Substitutions in a minibinder against a bacterial stress-response A/B barrel protein

The target is a bacterial stress-response A/B barrel domain-containing protein: MVRHIVFMKFPDFSLAQIAKEKLLSMKDNIEVLQDIEVGIDFSRSERSYDLALVTTFASKEDLEAYRIHPYHQNEIVAWLKKQGTETKVVDYEI

The starting design is an 88-residue minibinder: SNAEEEEARRLAFEAHRRVIRIMIREIQRLERDEGVEDKEEIKRRVKALGMRKAREMMAELKTGRMRELLAEYAEGFDESVDNLMMDV

Modelled complex:
Amino acid sequence: MVRHIVFMKFPDFSLAQIAKEKLLSMKDNIEVLQDIEVGIDFSRSERSYDLALVTTFASKEDLEAYRIHPYHQNEIVAWLKKQGTETKVVDYEI
Amino acid sequence: SNAEEEEARRLAFEAHRRVIRIMIREIQRLERDEGVEDKEEIKRRVKALGMRKAREMMAELKTGRMRELLAEYAEGFDESVDNLMMDV
């Protein structure tokens, strides 16, 4: 199994709630996505990002299928990119 | 017919998704194996690869309509590469 974690920072923190709803919608639209958690940062320190996406896949092949999935690309990535979202990623095996 | 158009769209879309898969693997290869840090260089090289692979697949498609549809997808490769380079 693999875990894909993404930290996001928005130009305006109010975008975090909208992004959370969009990210959570992937569960019903991307079959290879086994688990999803989205959390909005509450600490709000100078070094905080705004949102964490935590996803789980059965394999590296399934993570690749998620990355290229039309829903992910057209509904999620395109919107996040349009908002000017900053992201950092960690992928690891479990 | 509608069935013929639907089949053409399906097959062209499947060919397009194969090119997209090749492009994302090349992004990963350039970053991990070659250590390329210049994002604009990565985008340029990956777009060039995507265009070349799309042309190769057009030669394999059975109808002119399928080739037209794949060519239309290829017109969007600048945006596609930008989206593929954003990790989400």
């Amino acid at each position: 199994m693999v875990r894909h974690i993404v930290f996001m920072k928005f130009p305006d923190f109010s975008l975090a709630q909208i992004a959370k709803e969009k990210l959570l919608s992937m569960k019903d639209n991307i079959e290879v996505l086994q688990d999803i958690e989205v959390g909005i940062d509450f600490s709000r320190s100078e070094r905080s990002y705004d949102l964490a996406l935590v996803t789980t896949f059965a394999s590296k092949e399934d993570l690749e299928a998620y990355r290229i999935h039309p829903y992910h690309q057209n509904e999620i990535v395109a919107w996040l990119k349009k908002q000017g979202t900053e992201t950092k990623v960690v992928d690891y095996e479990i | 017919s509608n069935a013929e158009e639907e089949e053409a769209r399906r097959l062209a879309f499947e060919a397009h998704r194969r090119v997209i898969r090749i492009m994302i693997r090349e992004i990963q290869r350039l970053e991990r194996d070659e250590g390329v840090e210049d994002k604009e260089e990565i985008k340029r090289r990956v777009k060039a690869l995507g265009m070349r692979k799309a042309r190769e697949m057009m030669a394999e498609l059975k109808t002119g309509r399928m080739r037209e549809l794949l060519a239309e997808y290829a017109e969007g490769f600048d945006e596609s590469v930008d989206n593929l380079m954003m990790d989400v």

The site has two neighbouring parts. Helix 1 of the binder lies against a helical stretch of the target that presents E64, R67, I68 and P70. The end of binder helix 3 and the tail after it reach between target helix residues, including H72, V77, L80 and K81, and the strands carrying H4, T87 and V89.

All structures and binding outcomes here are computed predictions, not measurements. Each trial makes one substitution in the parent, meaning the best design up to that point.

The first trial is F13I, in helix 1, where the phenylalanine rests against target P70. Relative to the parent, it is predicted to make a poorer binder. The variant cannot be placed on the target with confidence, so its contacts are unknown, but a flat ring probably covers proline better than a branched side chain does.

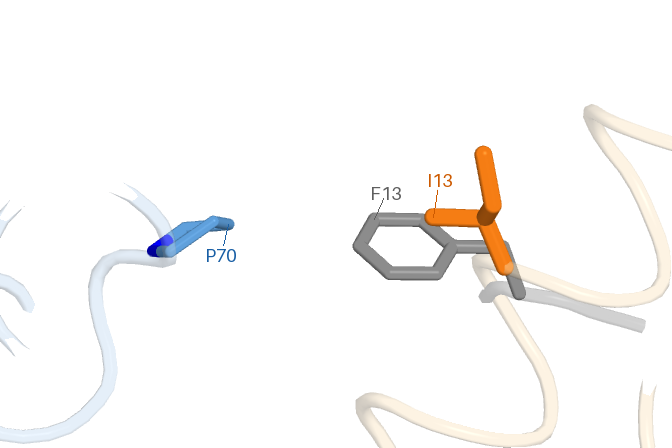
Binder F13I beside target P70, with the old side chain in gray, the new one in orange and target residues in blue. Dashes in these pictures mark polar contacts in a single prediction; a bond that most other predictions lack is treated as absent in the text.

V88N changes the binder's last residue, whose backbone hydrogen-bonds to target H4, Y66 and H72 while its side chain sits among H72, V77 and L80. Compared with the parent, the variant shows a loss of predicted affinity. No reliable pose emerges; a polar amide presumably suits this largely nonpolar pocket poorly.

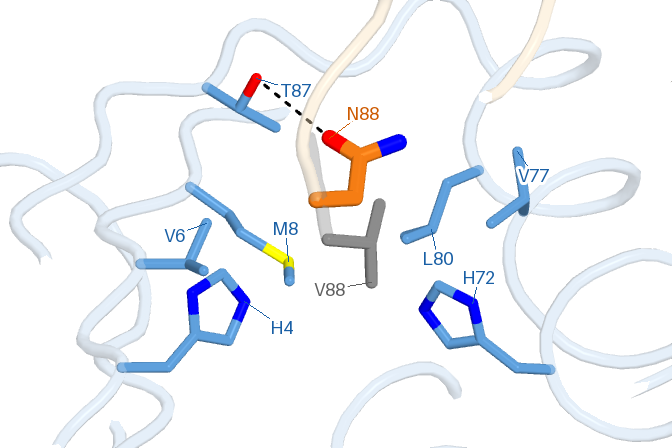
Binder V88N among target H4, V6, M8, H72, V77, L80 and T87.

R17Q replaces a helix 1 arginine that only grazes target I68. If tested, it is expected to come out far ahead of the parent. The glutamine hydrogen-bonds to the backbone of I68, and binder L84 gains a contact with target Q73. The shorter amide seems to have the reach for a backbone group that arginine leaves unused. R17Q is carried forward.

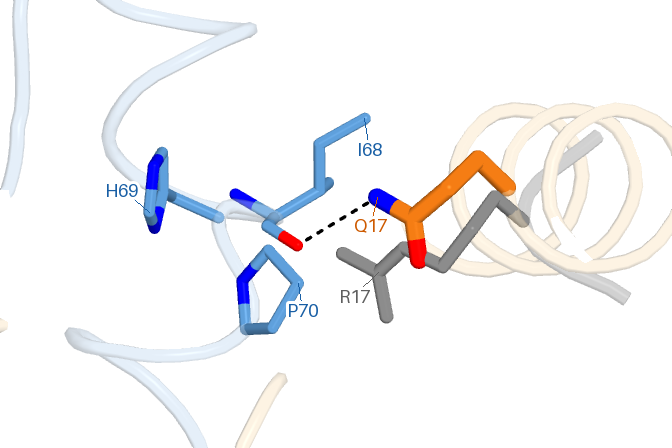
Binder R17Q with target I68, H69 and P70.

R25G removes the helix 1 side chain that forms a salt bridge with target E64. The predicted affinity trails the parent's by a wide margin. There is no dependable pose, but glycine cannot pair with the carboxylate and may also loosen the helix.

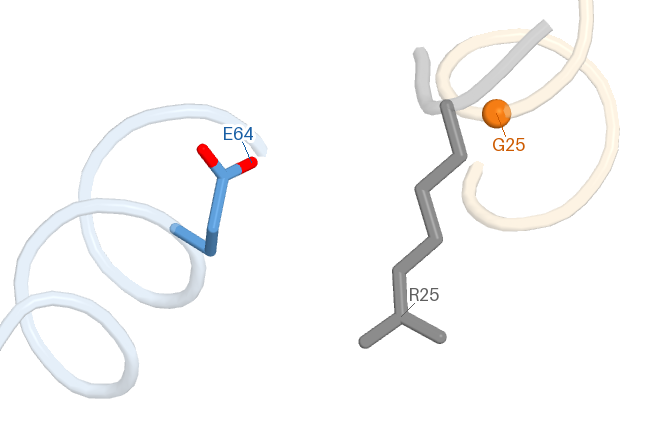
Binder R25G opposite target E64.

One turn earlier, R21M replaces an arginine that lies against target E64 and I68 and, in this parent, also makes a salt bridge to E64. The substitution makes a much poorer binder than the parent in the prediction. Its placement is uncertain, and the lost charge is one possible cause.

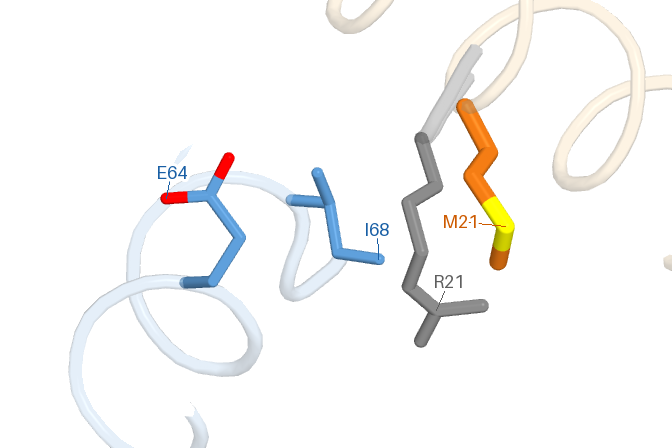
Binder R21M with target E64 and I68.

R21L puts leucine in place of that same arginine, with its salt bridge and packing. Against the parent, this binder shows essentially no change in computed affinity. Leucine keeps the contacts with target E64 and I68 without the salt bridge, so lost charge alone cannot explain the methionine result. Perhaps compact leucine packs well enough to compensate where flexible methionine does not. The parent keeps R21.

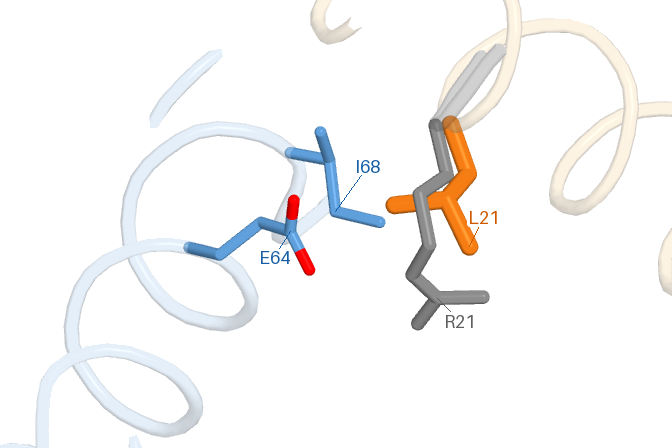
Binder R21L with target E64 and I68.

In the tail, M86S shortens a methionine nestled among target V77, L80, K81 and T85. This variant is expected to fall far behind the parent. No pose can be trusted, but a small polar serine would likely leave that hydrophobic hollow unfilled.

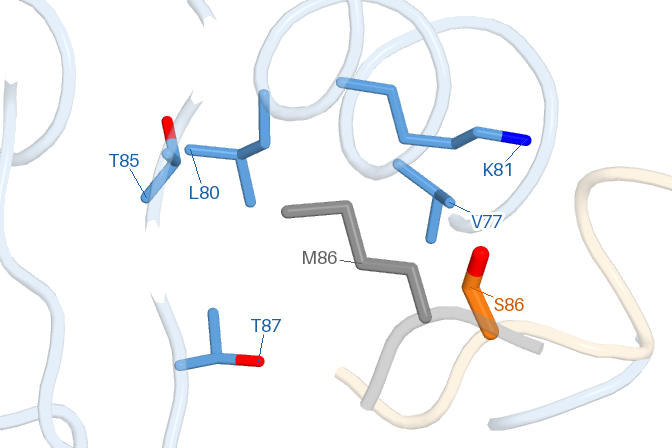
Binder M86S among target V77, L80, K81, T85 and T87.

F13M exchanges the ring on target P70 for a flexible chain. The modelled affinity is far below the parent's, and the binding geometry is unresolved. With isoleucine also losing ground here, hydrophobicity alone seems insufficient, and the aromatic face probably matters.

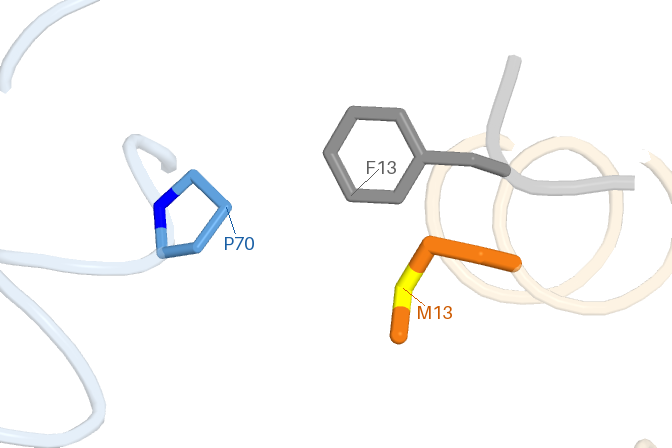
Binder F13M beside target P70.

R25N puts a short, neutral amide in place of the arginine paired with target E64. Relative to the parent, it gives a much weaker predicted binder. The asparagine hardly reaches E64. Taken with glycine, this suggests that the position needs length and positive charge, though both replacements are also poorer helix formers.

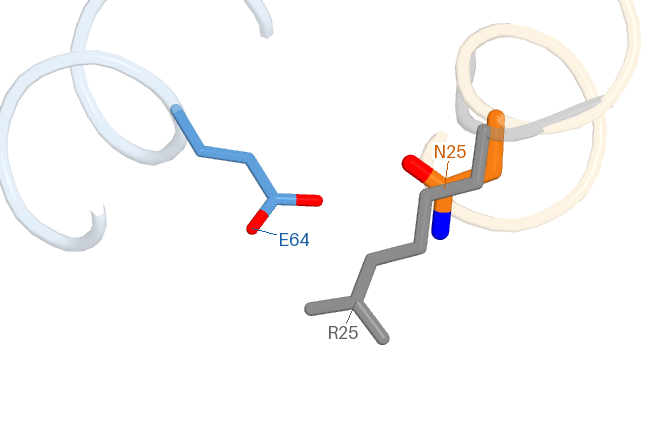
Binder R25N opposite target E64.

D87L alters the tail aspartate, which contacts target V89 and makes a backbone hydrogen bond to target T87. In comparison with the parent, the variant shows a large loss of predicted affinity. It has no convincing pose, and the old contacts do not explain the loss, since leucine could in principle make both. The negative charge may matter, with target R67 nearby.

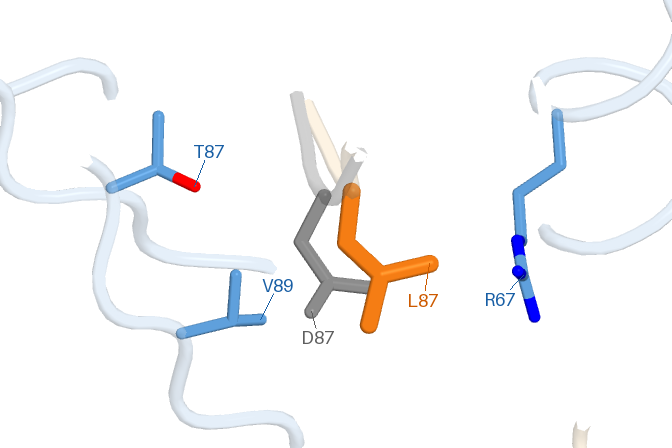
Binder D87L with target R67, T87 and V89.

N83L changes a helix 3 asparagine that touches target V77. The prediction is that it comes out ahead of the parent. Leucine spreads across target Q73, V77, A78 and K81, while binder L84 loses its contact with Q73. A nonpolar side chain plausibly makes a better match for valine, alanine and the aliphatic stems of their neighbours. N83L joins R17Q in the parent.

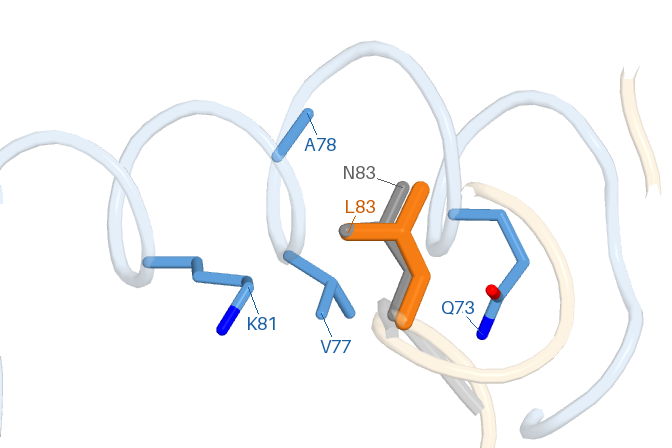
Binder N83L against target Q73, V77, A78 and K81.

V88T swaps a methyl for a hydroxyl on the terminal valine, which sits against target H72, V77 and L80. The computed affinity falls far short of the parent's. Yet threonine keeps the backbone hydrogen bonds, still touches V77 and L80, and adds a hydrogen bond to H72. That bond may not repay the cost of burying a hydroxyl, which would fit the asparagine result too.

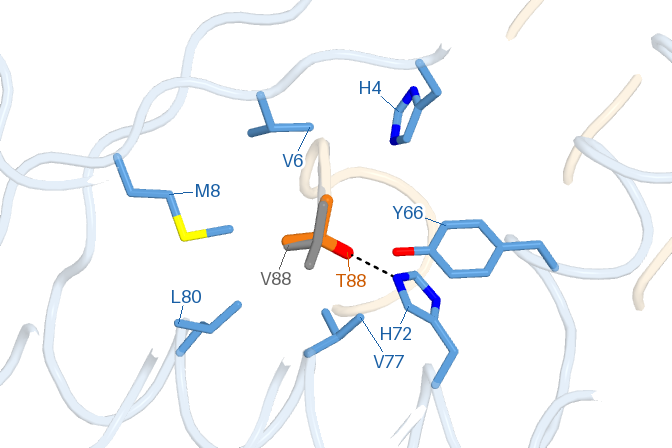
Binder V88T among target H4, V6, M8, Y66, H72, V77 and L80.

Q17V replaces the glutamine that hydrogen-bonds to the backbone of target I68. It is predicted to make a far poorer binder than the parent. Valine only brushes I68, and its side chain cannot form that bond, which is the likely cost.

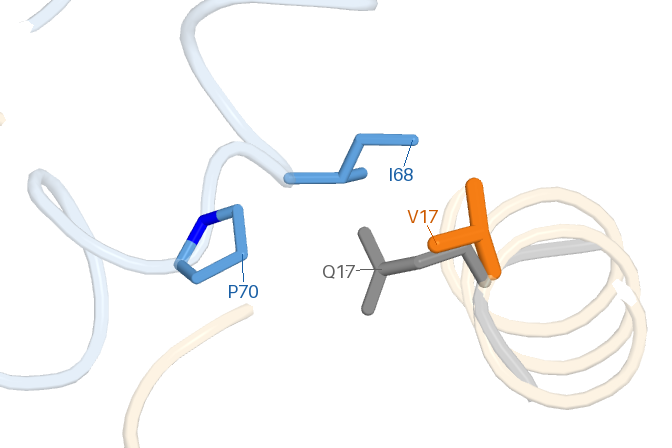
Binder Q17V with target I68 and P70.

Q17L tries a longer nonpolar side chain in place of the same hydrogen-bonding glutamine. This binder shows a loss of modelled affinity against the parent, though less than with valine. Leucine too makes only glancing contact with target I68, and its greater comfort in a helix may soften the loss.

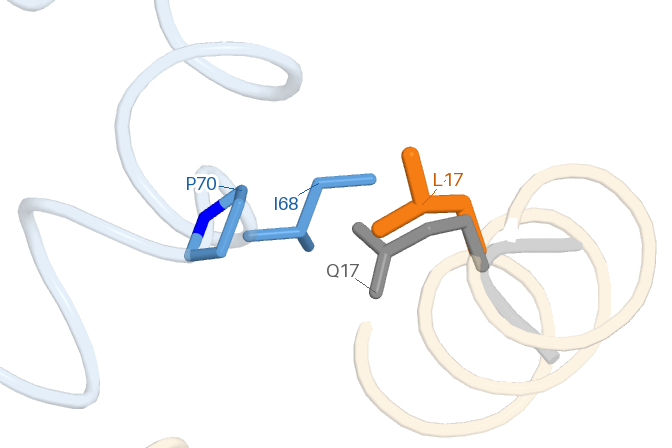
Binder Q17L with target I68 and P70.

I24L moves the branch point of a helix 1 side chain lying on target R67 and I68. If tested, it is expected to finish ahead of the parent. Leucine touches the same residues, so the contacts do not explain the gain; a closer fit or a steadier helix could. I24L is carried forward.

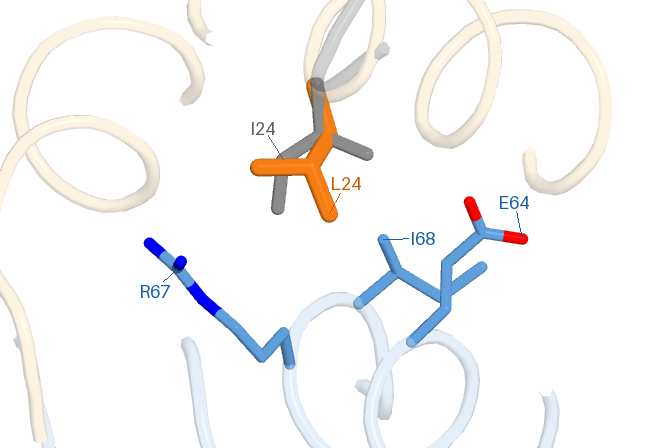
Binder I24L with target E64, R67 and I68.

I20W puts a bulky indole where a helix 1 isoleucine meets target I68. The predicted affinity lags far behind the parent's. Tryptophan still touches I68, and new packing appears between binder Q17 and target I68, binder L24 and target E64, and binder Y73 and target P70. The large ring may force a less favourable seating despite the added contacts.

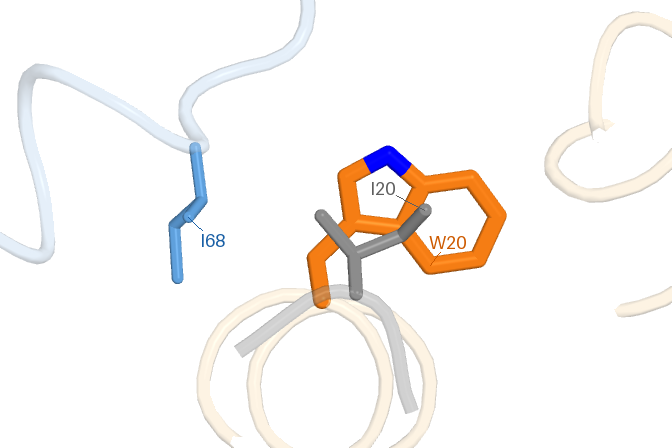
Binder I20W against target I68.

The best design overall carries R17Q, I24L and N83L, and is predicted to bind far better than the start: SNAEEEEARRLAFEAHQRVIRIMLREIQRLERDEGVEDKEEIKRRVKALGMRKAREMMAELKTGRMRELLAEYAEGFDESVDLLMMDV

Its interface is modelled with confidence. It includes a backbone hydrogen bond between binder L84 and target R67, and a salt bridge from binder D87 to that same arginine, which may help explain the D87L result.

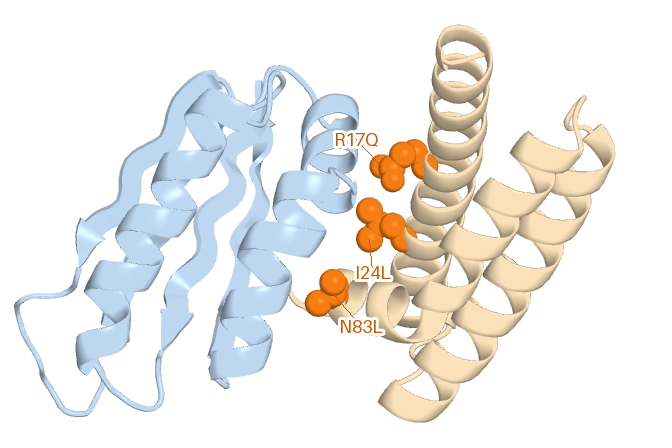
The whole final complex, with the target in pale blue, the binder in pale orange and the side chains changed by R17Q, I24L and N83L as orange spheres.

Along binder helix 1, the predictions favour an aromatic ring at 13 over target P70, a glutamine at 17 to reach the backbone of target I68, and an arginine at 25 to pair with target E64. Around the I68 side chain they favour medium-sized aliphatic residues, with isoleucine over tryptophan at binder position 20 and leucine over isoleucine at 24. Position 21 accepts arginine or leucine, but fares badly with methionine.

At the binder's other end, they favour leucine at 83, methionine at 86 and valine at 88 to cover the nonpolar surface around target V77 and L80, with aspartate at binder position 87 near target R67 and the tail's backbone hydrogen bonds intact. They argue against putting polar side chains at those nonpolar positions, replacing binder Q17 or D87 with hydrophobic ones, or shortening binder R25. An added contact is not enough to raise predicted affinity when the side chain's size or polarity is a poor match for its surroundings.